The target is the lysozyme inhibitor LprI N-terminal domain-containing protein from Pseudoalteromonas.

Target sequence: MKRTNLMALSLLLAPSVHALDNLRDCSALESDHPEKAKKYIQCLDQNIELLKSSEQTWFQKLKLDIEKIQEDTGNTQLLPIIKRAASNQVNYMEDTCRWRYLHKMPNPTKAAIAYKTCEINLRKQNLETLKMPY

Starting binder sequence: VSEDELLVEAIALFFRAASEGSAAAREAFLSILRGSPEARAYLAEAVIRDRRRRARGSRSSSDVVSLLASYFGIRSNEELLEFLRRQ

Here is the predicted structure of the unmutated complex.
């Protein structure tokens, strides 16, 4: 029971194999009110930070596994390709969410929400890719 | 909880401990190491690979290995292996 007790921490208590269960449900905060719009954006930002942390962690796990595979096989090309794919994902996400942002201008609140919801969706997809078996 | 998930949770707790200075995250990380020979072995193997790369003259080192050594004030891969074994 030692691991079970230590897994009482909020991140470790997720009951699913998908870390995405830890994201906040922001839908009740969506509103035209200035105060609620600020809280909605704060909630979206909290989810973005959770996703970034999870992406970083799964990417580090992938790197350690690939370092072992490269050492065992002598194939030194895997890690450079994986690092380039991670960079390309960032560029893809930024461009994809940028046009959604610009579509909502000149309303800066709607533009920010459009970017952040787009970012959340694409980071969720990236996280699933990082978890794919190999 | 799968082995992959346990390792990811250990890494996540370590990064939070290192970036935020969280004593709770640090203790949770160490507790995973104490309770999981598999997690200790996984990280120890990463340290062994880093040592092997350095012996071959490679300057590259694992990000996780470097961060572990730096966070715990450990100066060598041999000290880091002993630290992991003792957990």
């Amino acid at each position: 029971m030692k691991r079970t007790n230590l897994m009482a921490l909020s991140l470790l208590l997720a009951p699913s194999v998908h870390a995405l269960d830890n994201l906040r449900d922001c839908s009740a905060l969506e509103s035209d009110h200035p105060e609620k719009a600020k809280k909605y954006i704060q909630c979206l930002d909290q989810n973005i930070e959770l996703l970034k942390s999870s992406e970083q962690t799964w990417f580090q796990k992938l790197k350690l596994d690939i370092e072992k595979i490269q050492e065992d096989t002598g194939n030194t090309q895997l890690l450079p390709i994986i690092k380039r794919a991670a960079s390309n994902q960032v560029n893809y996400m930024e461009d994809t969410c940028r046009w959604r942002y610009l579509h909502k201008m000149p309303n800066p609140t709607k533009a920010a929400i459009a970017y952040k919801t787009c970012e959340i969706n694409l980071r969720k997809q990236n996280l699933e890719t990082l978890k794919m078996p190999y | 909880v799968s082995e992959d998930e346990l390792l990811v949770e250990a890494i996540a707790l370590f990064f939070r401990a290192a970036s935020e200075g969280s004593a709770a995250a640090r203790e949770a990380f160490l507790s995973i190491l104490r309770g999981s020979p598999e997690a200790r072995a996984y990280l120890a193997e990463a340290v062994i690979r880093d040592r092997r790369r350095r012996a071959r003259g490679s300057r590259s080192s694992s990000d996780v290995v470097s961060l572990l050594a730096s966070y715990f004030g450990i100066r060598s891969n041999e000290e880091l292996l002993e630290f992991l074994r003792r957990q």

All structures and effects here come from computation, not experiment.

If we introduce Y to F at binder position 42 and D to S at 63, should we expect improvement?

Result: No, expect a decline, so the starting design remains the parent, the best so far. Without its hydroxyl, binder F42 cannot hydrogen-bond to target D65 or the K61 backbone. Binder S63 trades a salt bridge with target K63 for a hydrogen bond to Q60. Either change could be responsible.

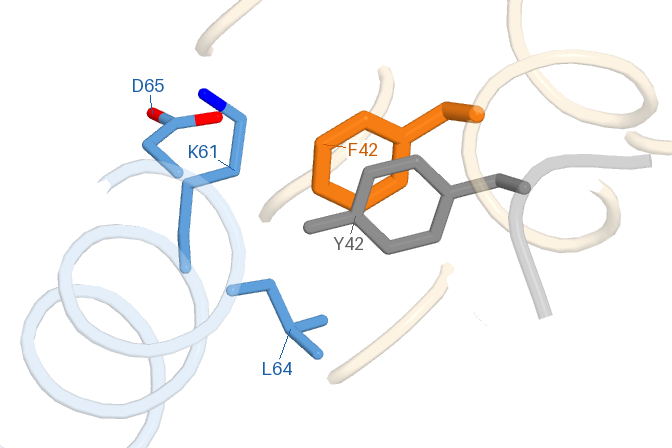
Y to F at position 42, with the old side chain gray, the new orange, and target K61, L64 and D65 blue. In every panel, a dashed line is a polar contact in that particular model; a bond that most other predictions lack is treated as absent in the text.

Claim: the mutant with E to L at position 5 and R to W at 49 is predicted to bind about as well as the parent. True or false?

Result: False; predicted binding is far worse, and the parent stays. Binder W49 still touches target K68 and E71 but lacks arginine's hydrogen bond to the L64 backbone. The binder moves and its R52 loses a salt bridge to target E71, although its L5 now rests against target H18 and W58.

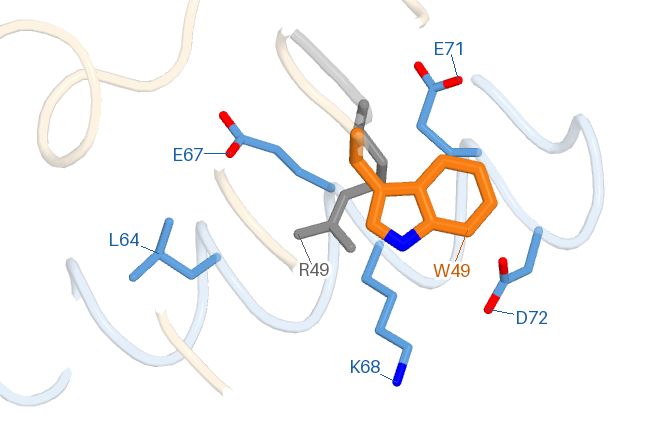
R to W at position 49, near target L64, K68 and E71.

Could you say whether E to M at position 5 with R to H at 49 is favourable?

Result: No, it is predicted to be very unfavourable and is dropped. Binder M5 reaches target W58, but the binder moves again, losing the same bonds to target L64 and E71. This suggests that position 49 needs arginine's long, hydrogen-donating side chain, though position 5 changes both times.

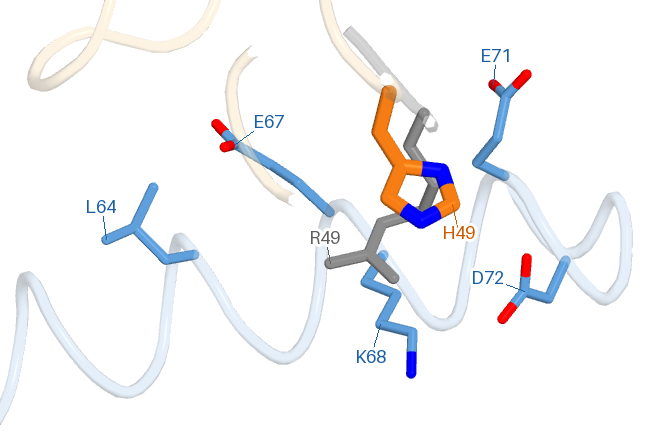
R to H at position 49, near target L64, K68 and E71.

Should we expect improvement from V to M at position 1, L to I at 7 and G to S at 35?

Result: Yes, improvement is expected, and this mutant becomes the parent. Binder I7 touches target K61 as leucine does, while positions 1 and 35 make no lasting contact. Binder E5 now meets target W58, and binder E9 hydrogen-bonds to target H18 and the A19 backbone. These gains are indirect, so no single replacement earns the credit.

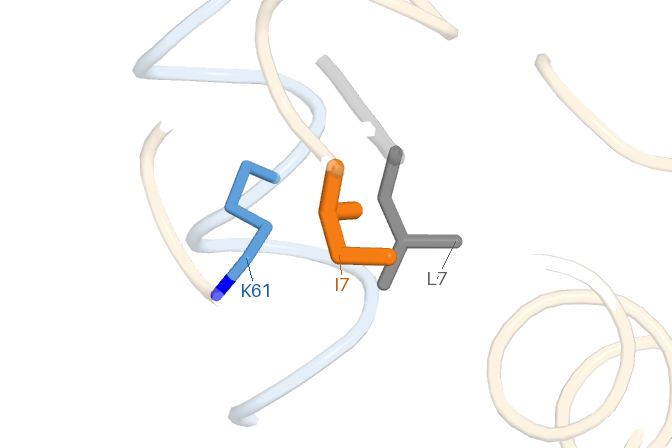
L to I at position 7, beside target K61.

True or false: D to E at position 4, A to Q at 12 and R to H at 53 leave predicted binding about equal?

Result: False; predicted binding is worse, and the parent stays. Binder E4 keeps the salt bridge to target K61 but nears the like-charged D65. Binder Q12 hydrogen-bonds to target S53 yet gives up alanine's contacts with A19 and L20. Binder H53 lacks arginine's salt bridge to target E67.

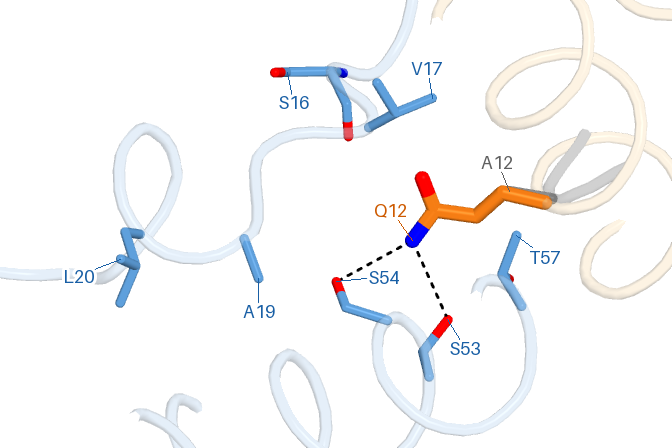
A to Q at position 12, near target A19, L20, S53 and T57.

Is F to I at position 15 with Y to F at 42 a favourable change?

Result: No, the prediction is unfavourable, so neither is kept. Binder I15 only grazes target Q56 and Q60, which phenylalanine lies against, and the binder shifts. Binder F42 again forfeits the hydrogen bonds to target K61 and D65, strengthening the suspicion that the hydroxyl matters.

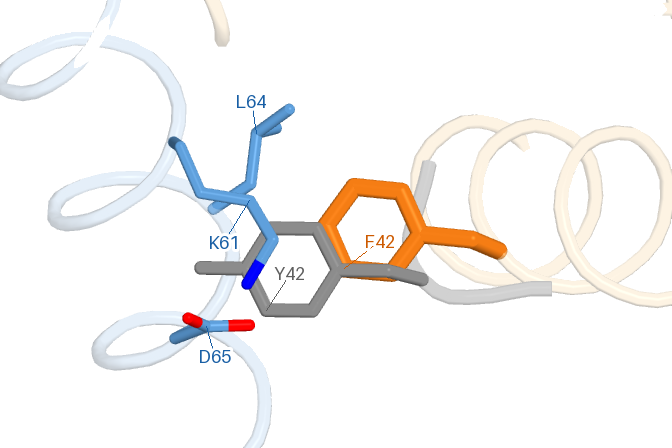
Y to F at position 42, near target K61, L64 and D65.

If we introduce E to Y at position 9 and A to L at 46, should the binder improve?

Result: No, expect a decline; the parent stays. Binder Y9 exchanges hydrogen bonds with target H18 and A19 for contact with L20, and binder L46 meets target L64 more fully. The added bulk may displace the binder, whose D4 and I11 no longer nestle against target K61.

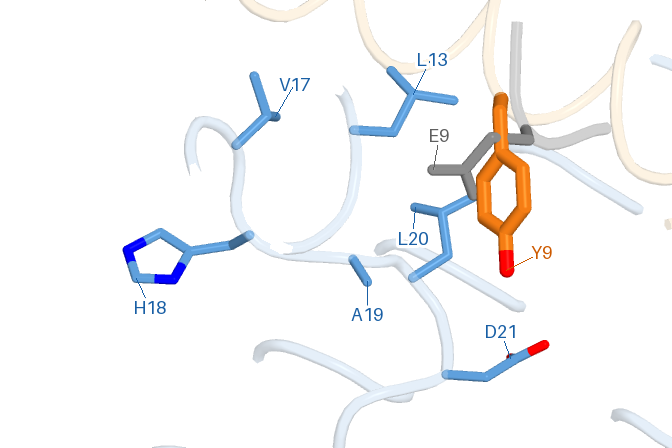
E to Y at position 9, near target H18, A19 and L20.

Claim: I to E at position 7 and I to D at 11 leave predicted binding about equal. True or false?

Result: False; predicted binding is far worse, with no reliable placement, and both are dropped. In the parent, both isoleucines lie against target K61, and I11 also against T57. Acids might seem to suit a lysine, but the binder probably needs to cover its hydrocarbon stem.

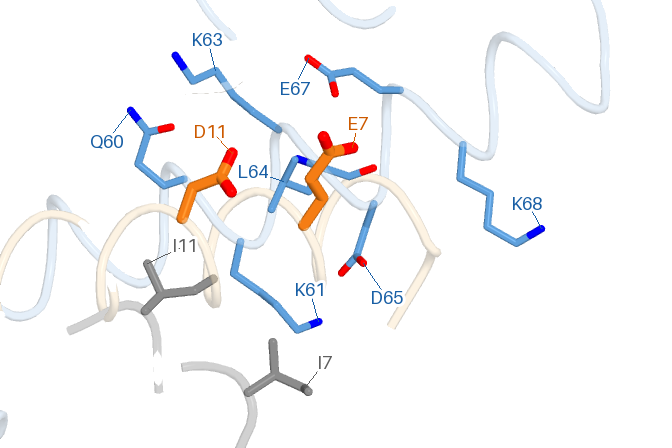
I to D at position 11 and I to E at 7, laid onto the parent's pose near target K61 and L64.

Would I to Y at position 11 with A to V at 28 be favourable?

Result: No, it is predicted to be very unfavourable and is dropped. Binder Y11 leaves target T57 and reaches Q60 and L64, while binder residue 28 moves from target V17 to S10. The binder slides, and its E9 and L13 lose target A19. The larger side chains may not fit.

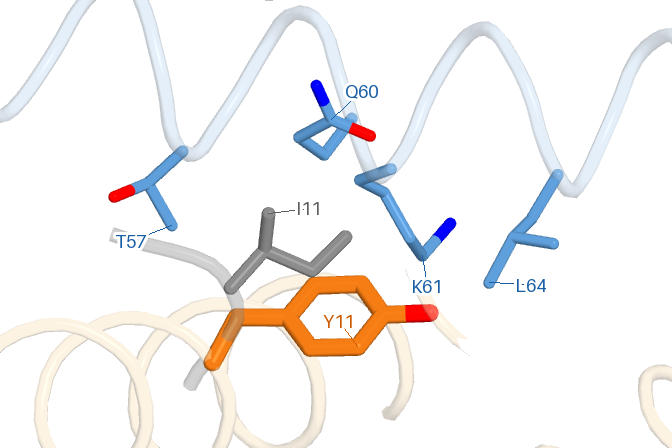
I to Y at position 11, near target T57, Q60, K61 and L64.

Should we expect improvement from V to F at position 8, R to K at 53 and S to R at 62?

Result: No, expect a decline; the parent stays. Binder F8 keeps target T57 and W58 but loses K61. Binder K53 preserves the salt bridge to target E67, and binder R62 finds no lasting partner. The contacts do not clearly identify a cause.

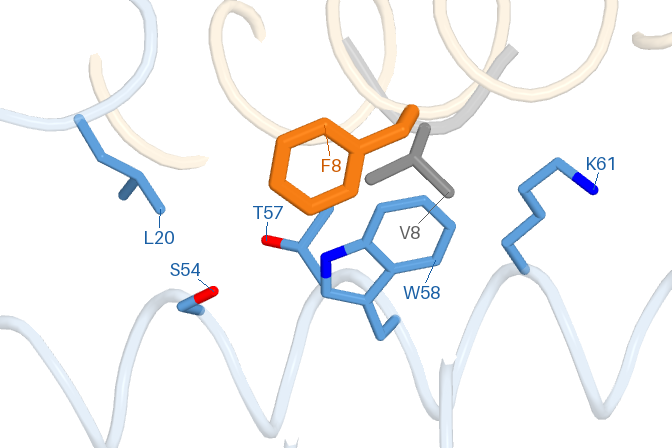
V to F at position 8, near target T57, W58 and K61.

True or false: V to A at position 8 and D to I at 63 leave predicted binding about equal?

Result: False; predicted binding is better, and this mutant becomes the parent. Binder A8 gives up target T57 and K61, retaining W58. Binder I63 leans against target Q60, replacing a hydrogen bond to it and a salt bridge to K63. A smaller residue at 8 or a nonpolar one at 63 may seat the binder better, but their effects cannot be separated.

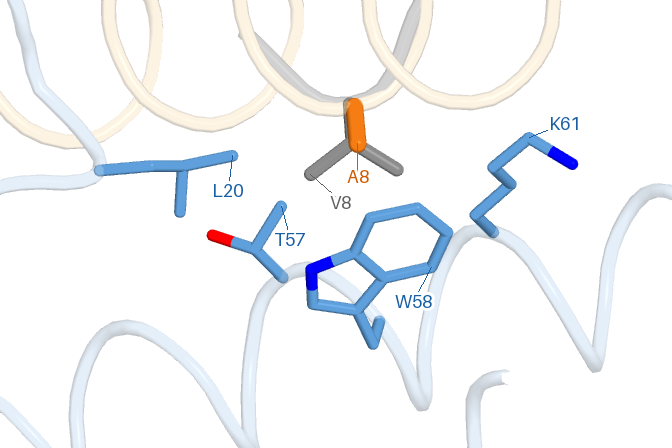
V to A at position 8, near target T57, W58 and K61.

Could you say whether F to L at position 15 with S to E at 58 is favourable?

Result: Yes, the prediction is favourable, and this mutant becomes the parent. Binder L15 meets target Q56, T57 and Q60 more lightly than phenylalanine, and position 58 still has no lasting contact. The benefit may be indirect: binder loop residue S61 now hydrogen-bonds to target K63 and E67, and binder R49 touches target E67.

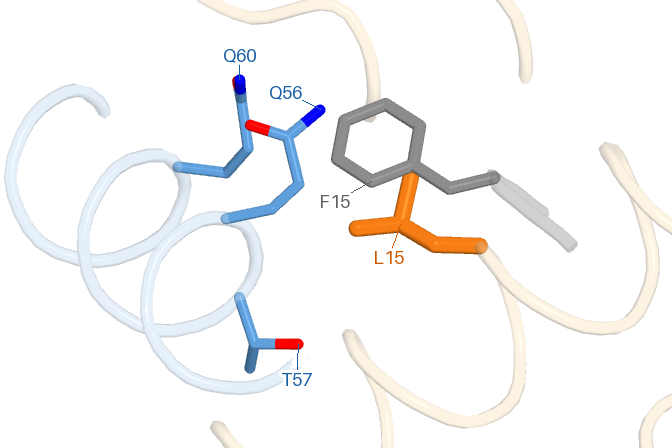
F to L at position 15, near target Q56, T57 and Q60.

If we introduce A to T at position 8, A to L at 12 and R to N at 34, should the binder improve?

Result: No, expect a large decline; the parent stays. Binder T8 still touches target W58, binder L12 loses target A19, and position 34 stays off the interface. The binder shifts and its D4 loses the salt bridge to target K61, perhaps because larger residues crowd the first helix away.

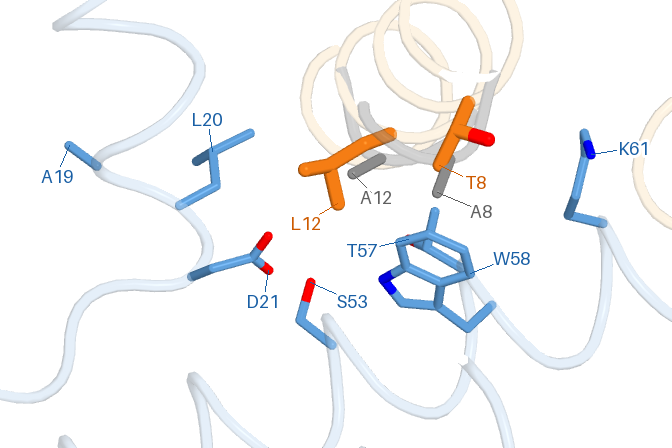
A to L at position 12 and A to T at 8, near target A19, L20, T57 and W58.

Claim: S to A at position 31 and Y to G at 42 leave predicted binding about equal. True or false?

Result: False; predicted binding is far worse, with no dependable complex, and both are dropped. Binder S31 has no lasting target contact, so suspicion falls on glycine. It removes the ring against target L64 and the hydrogen bonds to K61 and D65, and may weaken the binder's helix.

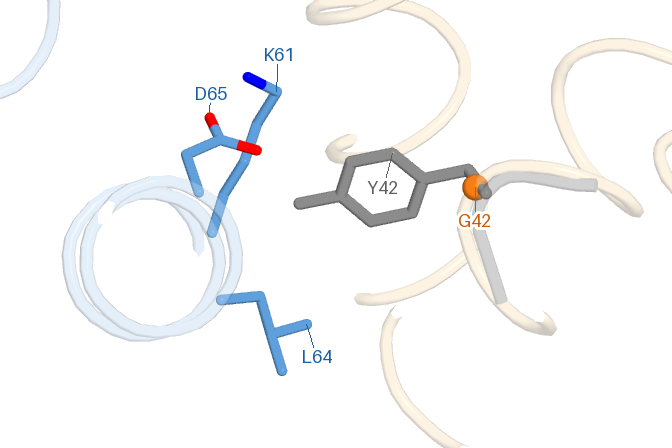
Y to G at position 42, laid onto the parent's pose near target K61, L64 and D65.

Is A to E at position 25 with Y to Q at 42 a favourable change?

Result: No, it is predicted to be very unfavourable and is dropped. The binder again cannot be placed reliably. Its A25 lies off the interface, so position 42 is the likelier cause: glutamine can hydrogen-bond but lacks tyrosine's reach and rigid ring.

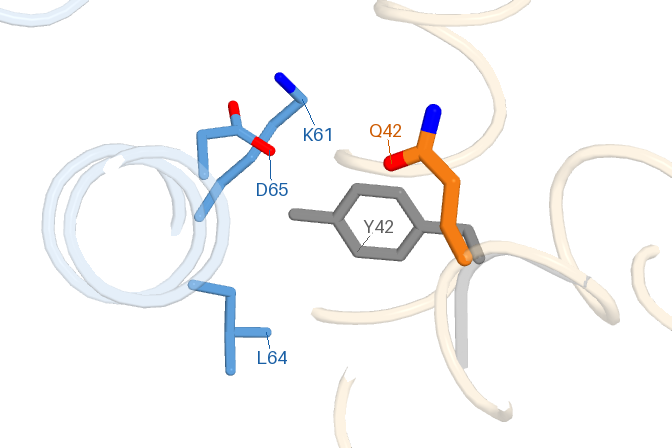
Y to Q at position 42, laid onto the parent's pose near target K61, L64 and D65.

Should we expect improvement from I to Q at position 7, A to I at 8 and I to V at 11?

Result: No, expect a large decline, with no trustworthy placement; the parent stays. The parent's residues here cover target T57, W58 and K61. Making them more polar, bulkier and shorter, respectively, probably spoils that fit.

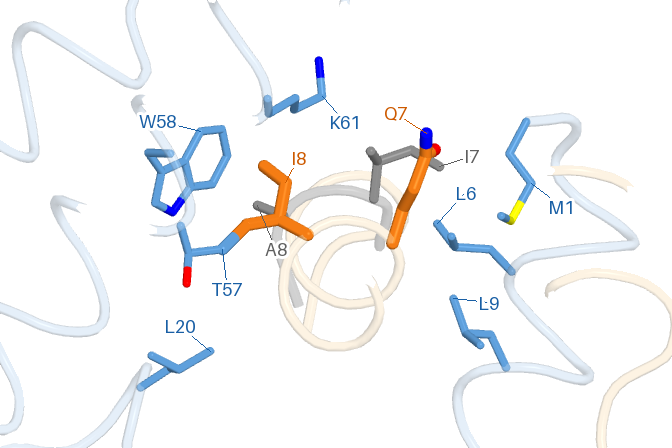
A to I at position 8 and I to Q at 7, near target T57, W58 and K61.

True or false: D to E at position 4, A to V at 8 and I to Y at 11 leave predicted binding about equal?

Result: False; predicted binding is far worse, and the parent stays. Binder E4 again nears target D65, and binder Y11 trades target K61 for Q60. Binder V8 touches more of the target, yet the binder moves and its S61 loses its hydrogen bonds. Valine is tolerated in earlier parents, so the other replacements are likelier causes.

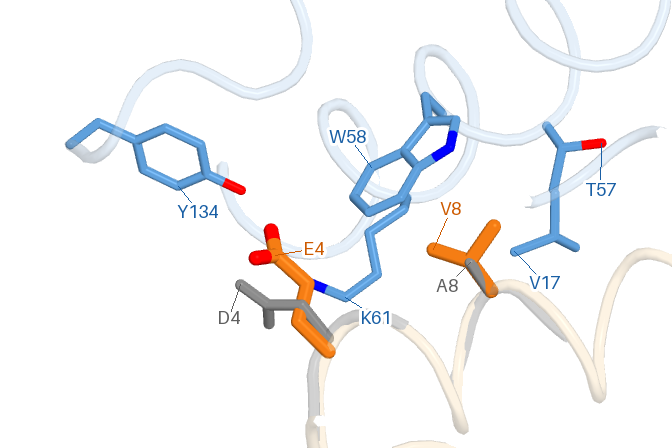
A to V at position 8 and D to E at 4, with the parent laid onto the new pose near target T57, W58 and K61.

The best design overall is predicted to bind far better than the start. It carries V to M at position 1, L to I at 7, V to A at 8, F to L at 15, G to S at 35, S to E at 58 and D to I at 63.

Final binder sequence: MSEDELIAEAIALFLRAASEGSAAAREAFLSILRSSPEARAYLAEAVIRDRRRRARGERSSSIVVSLLASYFGIRSNEELLEFLRRQ

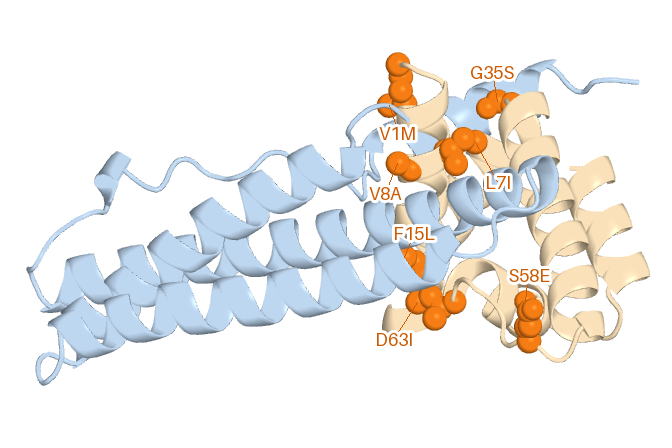
The final complex, with the target pale blue, the binder pale orange and the changed side chains as orange spheres.

What does this target want from a binder? The predictions favour a first helix fitted closely to target T57, W58 and K61: aspartate at 4 for the salt bridge, isoleucines at 7 and 11, and alanines at 8 and 12. Binder E9 adds hydrogen bonds to the target backbone at A19 and L20.

Farther along the target helix, they favour binder Y42, with its ring against target L64 and its hydroxyl bonded to K61 and D65. Binder R49 bonds to the target L64 backbone, and binder R52 pairs with target E71. Binder S61 hydrogen-bonds to target K63 and E67, while nonpolar residues at binder positions 63 to 65 cover target Q60 and L64.

Although every mutant combines replacements, the predictions argue against polar or acidic residues at 7 and 11, extra bulk at 8, 11 and 12, and giving up Y42 or R49.